Substitutions in a minibinder against streptothricin hydrolase

The target was a bacterial streptothricin hydrolase, possibly a single domain of it: MKKALLIIDVQNDYFNNGAYPLSNANMAAKNIQGVLGKFRAEGDLVIFIKHINMKESAAFFKPETAGSEIYKAIEPIEGETVIIKHTPNSFRDTELHQFLRLQEIEELVTVGMMTQHCVDTTVRAAYDLGYSNILLYDCCATKDLVFSGETIAASIVQSTFMAALSRGFSDVMSSTEYLRKIK

The starting binder was: EVYAYLVRSASGRLYLEFVIERGGREFTMYVVLRGNPDSLERYIRRIKRFYRHYRFHFHFRER

Computed backbone of the complex, before any changes:
């Protein structure tokens, strides 16, 4: 099956000095580096999704700010494609689906941020479009959420969404397990 | 219509940016060049092959 690595919203605002830091952003980026290195070494397709929030009131990922730039540790290299999105779903109002079809991609290996938002939405959309999905849970990051006055720990958010997505939408595994399987 | 721009970012990086117009909407993607413009024809040819029904335009663009 022809595969692509899809790297969602790994951008500076999600890291320690950004406007919207996530709990495990640094560890996720480190694990992404390993997977990215493998895809580059094998000549497999890598696609970066870069979220830009066009609202004047935007708190993060604002146009033309350092916060919206892709995190340096996993920055694109020559020949790699970056697709701009303005909504959580990486397919909505983008050329992602058309680009993947042009490359004859059948399988998406998905990493990035946030687990319960852009990652969740994109994986479900990819399933609906007919892609085979692999989601690397240790390559994703999120934060504490608040609902009805209750704090939901980032680790619970992560586990809950990975459990939900593993039921018919995606294979879910660690980056270590994935890299061992594709040797 | 596909508009291809040779763009230099504020950080000095060189990009080949594509703006695809379809159904009255615009879609943006770009490819990193790493200051190696000699690969421009290769990337443009790849995109032209898959968007062969679109008219292509080239522009110089500064940011």
């Amino acid at each position: 099956m022809k595969k692509a690595l899809l790297i969602i919203d790994v951008q500076n605002d999600y890291f320690n000095n950004g406007a919207y830091p996530l709990s495990n952003a640094n560890m996720a980026a480190k694990n992404i580096q390993g997977v990215l290195g493998k895809f580059r070494a094998e000549g497999d397709l890598v696609i970066f999704i870069k979220h830009i929030n066009m609202k004047e009131s935007a708190a993060f990922f604002k146009p033309e700010t350092a916060g919206s730039e892709i995190y340096k540790a996993i920055e694109p290299i020559e020949g790699e494609t970056v697709i701009i999105k303005h909504t959580p779903n990486s397919f909505r109002d983008t050329e992602l689906h058309q680009f993947l079809r042009l490359q004859e991609i059948e399988e998406l290996v998905t990493v990035g941020m946030m687990t319960q938002h852009c990652v969740d939405t994109t994986v479900r959309a990819a399933y609906d479009l007919g892609y085979s999905n692999i989601l690397l849970y240790d390559c994703c990051a999120t934060k504490d959420l608040v609902f009805s006055g209750e704090t939901i720990a980032a680790s619970i958010v992560q586990s809950t969404f990975m459990a939900a997505l593993s039921r018919g939408f995606s294979d879910v595994m660690s980056s270590t397990e994935y890299l061992r399987k594709i040797k | 219509e596909v508009y291809a721009y040779l763009v230099r970012s504020a950080s000095g990086r060189l990009y080949l940016e594509f703006v695809i117009e379809r159904g009255g909407r615009e879609f943006t993607m770009y490819v990193v060049l790493r200051g190696n413009p000699d690969s421009l024809e290769r990337y443009i040819r790849r995109i032209k092959r898959f968007y062969r029904h679109y008219r292509f335009h080239f522009h110089f663009r500064e940011r």

All structures and binding effects were predicted by computer rather than measured.

In the first round, Y30N+Y43K was likely a setback for binding. Tyr30, on the binder's third strand, had paired backbones with target Val82 and rested against it, while Tyr43, on the binder's helix, had hydrogen bonded to the backbone of target Gly79. The variant had no reliable docked position, and neither substitution could be blamed alone.

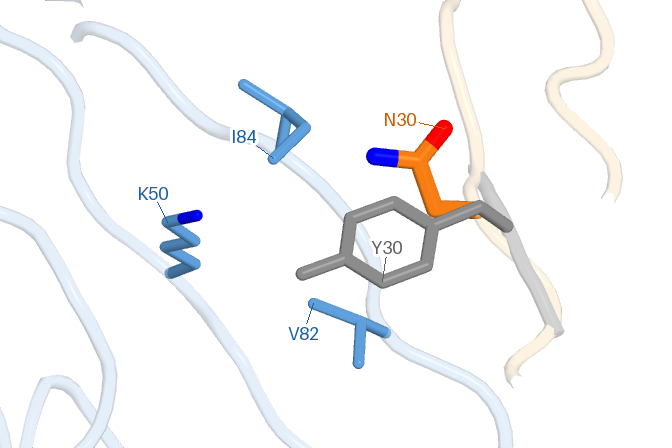
Y30N, laid onto the parent's pose near target Lys50, Val82 and Ile84, with the old side chain gray, the new one orange and target residues blue. In every panel, a dashed line is a polar contact in that particular model; some don't hold up in repeat predictions, and the text doesn't count them.

Introducing R13M+R25K raised the predicted affinity. On the binder's second strand, Arg13 had formed a salt bridge with target Glu75, which methionine only grazed. On the third, Lys25 preserved arginine's salt bridge to target Asp93. The Glu75 bridge thus seemed dispensable, although the contacts did not explain the gain. This variant became the parent.

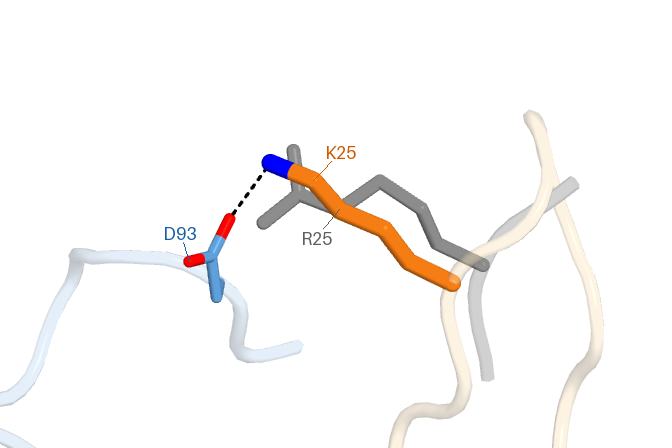
R25K beside target Asp93.

Introduced into this parent, V32I+Y51F was a predicted setback. Ile32, on the third strand, kept valine's packing against target Pro76, Ile77 and Glu78 and its backbone bonds to Gly79 and Glu80. In a binder loop, Phe51 lacked the hydroxyl through which tyrosine had bonded to target Glu95. That loss was a plausible cause, though the extra bulk at position 32 could also have mattered.

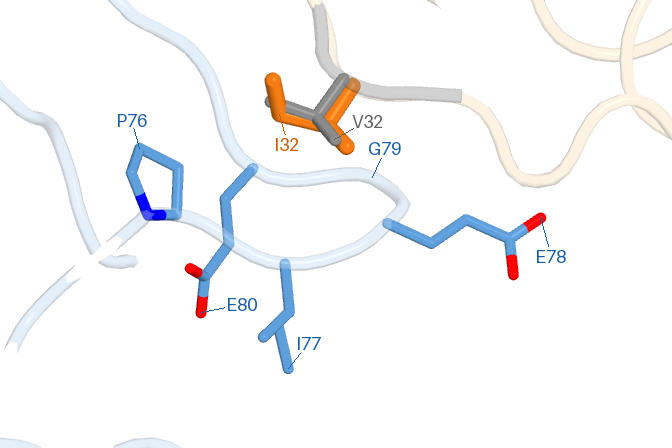
V32I against the target stretch from Pro76 to Glu80.

Next came I20L+R22H, and modelled binding was diminished by it. Both positions lay on the binder's second strand, where Ile20 had just brushed target Glu95, and Arg22 had made a salt bridge to it and a hydrogen bond to target Gln98. The variant could not be placed with confidence. Histidine, shorter and mostly uncharged, was probably a poor stand-in for arginine.

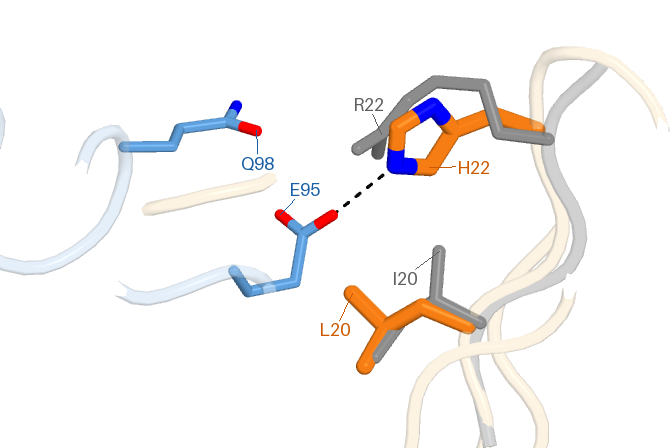
I20L+R22H near target Glu95 and Gln98.

F27L+M29V was likely a large setback. On the binder's third strand, Phe27 had covered target Asp93, Thr94 and Glu95, and Met29 had leaned on target Ile83. Both replacements were hydrophobic but smaller, and no dependable pose emerged, suggesting that at least one of these sites needed size and reach.

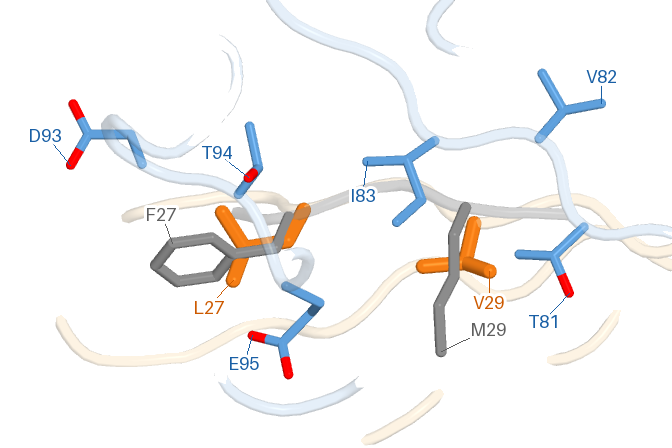
F27L+M29V facing target Thr81 to Ile83 and Asp93 to Glu95.

Introducing R34Y+F50K lowered the expected affinity. Tyr34, in a binder loop, lay against target Glu78 as arginine had, but brought no positive charge to that acid. On the binder's helix, Phe50 had contacted target Gln98 and Leu102, whereas lysine retained only Leu102, a nonpolar partner for a charged side chain. Either change could have been costly.

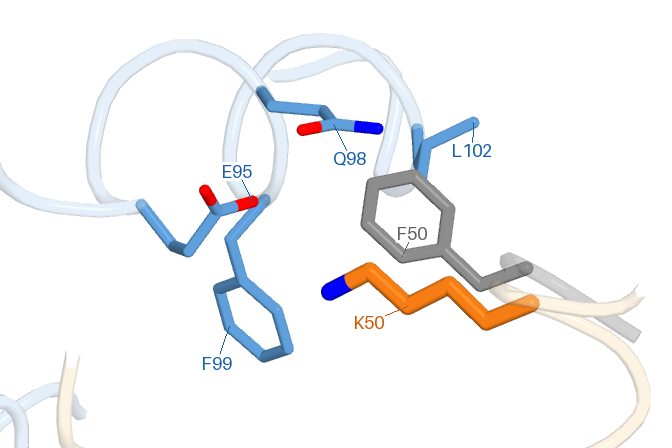
F50K near target Glu95, Gln98, Phe99 and Leu102.

In the same parent, R22L+Y43F was a major setback for predicted binding. Leucine could not reproduce Arg22's polar links to target Glu95 and Gln98, and phenylalanine lacked the hydroxyl that Tyr43 had offered to the backbone of target Gly79. The pose became uncertain, perhaps because both sites had lost their polar groups at once.

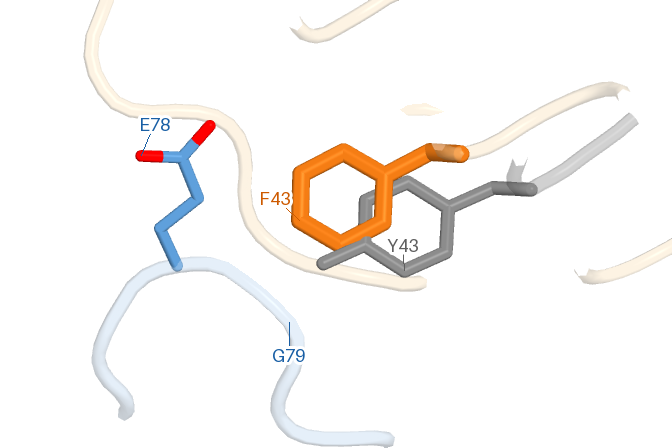
Y43F beside target Glu78 and Gly79.

Y30D was examined on its own, and computed binding was diminished. Binder Asp30 kept the backbone bond to target Val82 but lost the ring's packing on Val82 and Ile84. A short, charged side chain apparently could not cover this hydrophobic patch, and new contacts from binder Met29 and Tyr43 did not compensate.

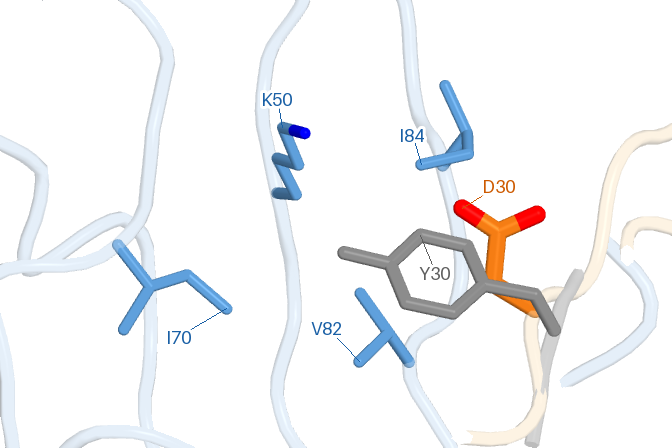
Y30D among target Lys50, Ile70, Val82 and Ile84.

V32A+L33T was likely an improvement. Binder Ala32 gave up packing on target Ile77 and Glu78 but kept Pro76 and the backbone bonds to Gly79 and Glu80. In the adjoining loop, Thr33 hydrogen bonded to target Glu78, which leucine had hardly reached. Binder Ala10 also met target Glu69. A smaller side chain, a polar partner for the acid, or both may have helped, and the pair was carried forward.

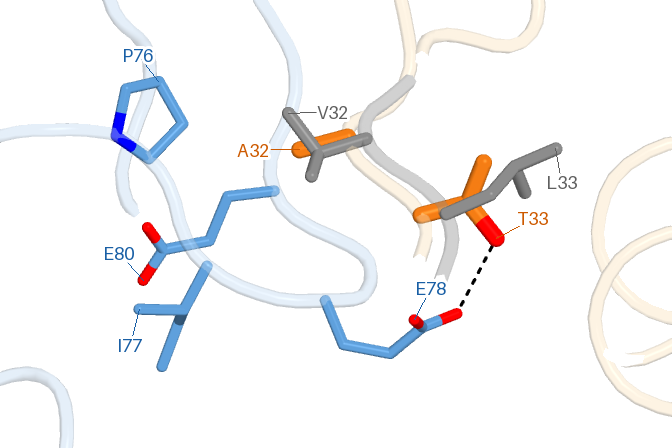
V32A+L33T beside target Pro76, Ile77, Glu78 and Glu80.

Introducing Y43Q greatly raised the predicted affinity. In this parent, Tyr43 had hydrogen bonded to target Glu78 and the Gly79 backbone. Glutamine kept the Glu78 bond and still lay against Gly79. Elsewhere, binder Ala10, Ser11 and Tyr15 gained contacts with target Glu64, Glu69 and Val82, respectively, while binder Lys25 lost its bridge to target Asp93 and binder Thr28 let go of target Ile84. The slimmer, flexible amide may have allowed the binder to settle toward Glu69. This variant became the parent.

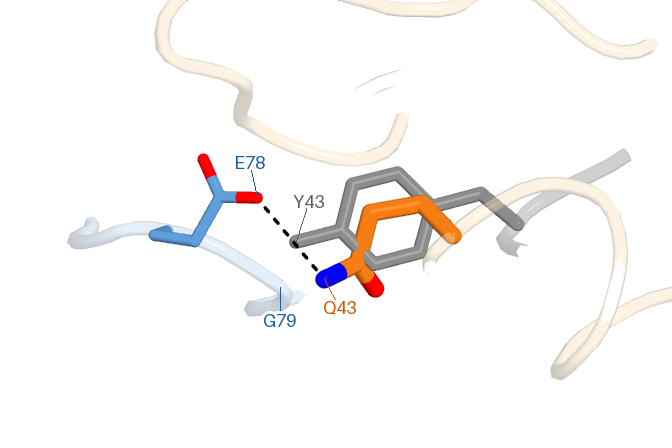
Y43Q beside target Glu78 and Gly79.

Introduced into that parent, Y15W+Y30L was a large predicted setback. On the binder's second strand, Trp15 kept tyrosine's contact with target Val82 and added Pro76, while Leu30 still met Val82 and Ile84. Local contacts therefore explained little. Farther away, binder Lys25 and Thr28 regained their old partners, while Ser9 and Ala10 lost their hold on target Glu69.

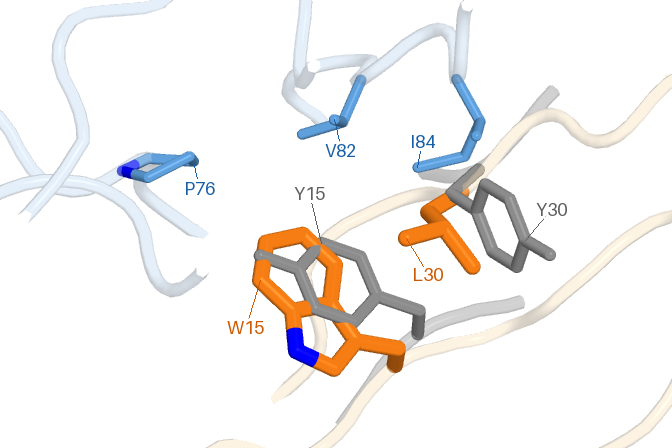
Y15W+Y30L against target Pro76, Val82 and Ile84.

The following round examined Y15F+Y30L, and modelled binding was sharply diminished. Binder Phe15 scarcely reached target Pro76 and Val82, and Leu30 again retained tyrosine's contacts. Lys25 and Thr28 once more re-engaged, while binder Ser11 lost its bond to target Glu69. Because Y30L was shared with the previous round, the missing hydroxyl at position 15 could not be singled out.

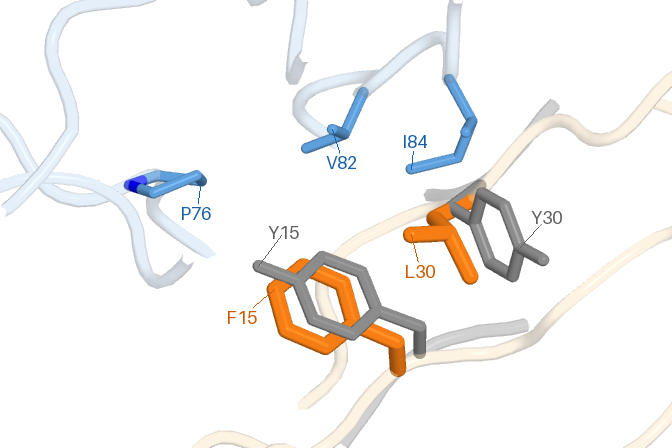
Y15F+Y30L against target Pro76, Val82 and Ile84.

R22Q+I47V was likely a setback. Binder Gln22 lost the salt bridge to target Glu95 and only skimmed Gln98, while Val47, on the binder's helix, lost isoleucine's faint contact with target Phe99. Binder Phe50 also left target Leu102. The missing charge at position 22 seemed the likelier cause, and a new bridge from binder Arg34 to target Glu78 did not offset the losses.

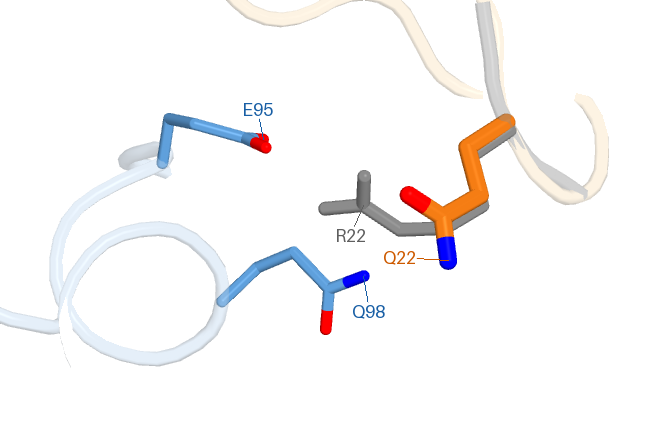
R22Q near target Glu95 and Gln98.

Introducing R22Y+T33A greatly lowered the expected affinity. Binder Tyr22 made no lasting contact where arginine had engaged target Glu95 and Gln98. Thr33 had only brushed target Glu78 in this parent, as did alanine, although neighboring binder Arg34 lost its backbone bond to that residue. Every replacement of Arg22 had fared poorly, which pointed to a need for its long, positive side chain, though none was tested alone.

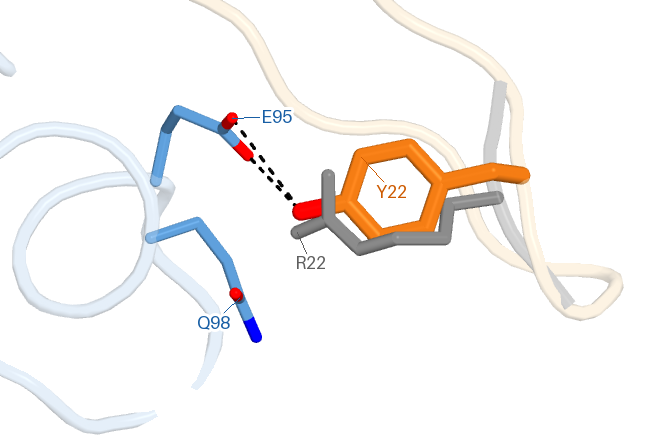
R22Y near target Glu95 and Gln98.

Introduced by itself, Y15N was a large setback for predicted binding. Binder Asn15 no longer rested on target Val82, and binder Ser9, Ala10 and Ser11 lost contacts with target Glu69, while Lys25 and Thr28 recovered theirs. All the variants altering Tyr15 had shown a similar trade, suggesting that this tyrosine helped hold the binder toward Glu69.

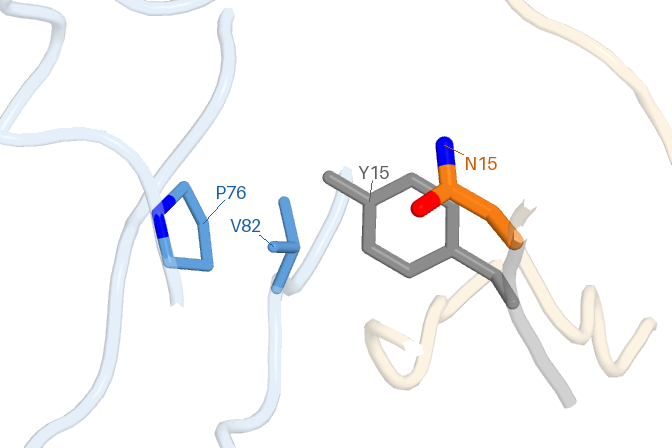
Y15N near target Pro76 and Val82.

The best design was therefore the one from the Y43Q round, carrying R13M+R25K+V32A+L33T+Y43Q. It had a confidently modelled interface and was predicted to bind far better than the starting binder: EVYAYLVRSASGMLYLEFVIERGGKEFTMYVATRGNPDSLERQIRRIKRFYRHYRFHFHFRER

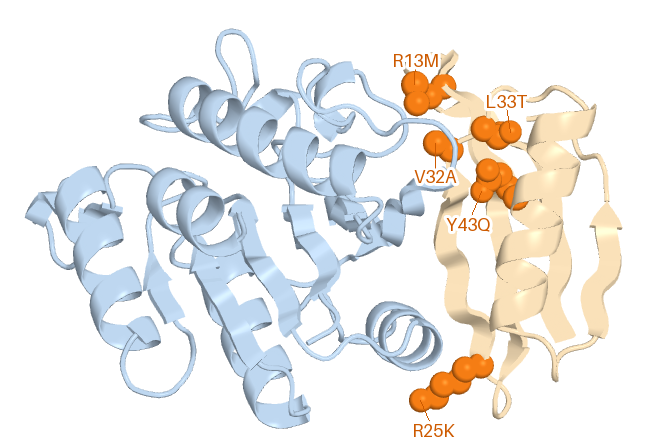
The final complex, with the target pale blue, the binder pale orange and the side chains that differ from the start as orange spheres.

Taken together, the predictions favored a binder strand paired with the backbone of target Gly79, Glu80 and Val82, with alanine sufficient at binder position 32. They favored tyrosines at 15 and 30 over the hydrophobic patch around target Val82, and large nonpolar side chains at 27, 29 and 50 against the surface running from target Asp93 to Gln103. The target's acids were best met by polar or positive partners: binder Arg22 and Tyr51 for Glu95, Ser39, Arg42 and Gln43 for Glu78, and Ser9 and Ser11 for Glu69. Glutamine at 43 gave the clearest gain from a single substitution.

The predictions argued against short polar residues at 15 or 30 and, less directly because the changes came in pairs, against replacing Arg22, removing Tyr51's hydroxyl, shrinking 27 and 29 together or putting a charge at 50. Salt bridges to target Glu75 and Asp93 appeared expendable, and variants that regained the Asp93 bridge while loosening their hold on Glu69 were predicted to bind much more weakly.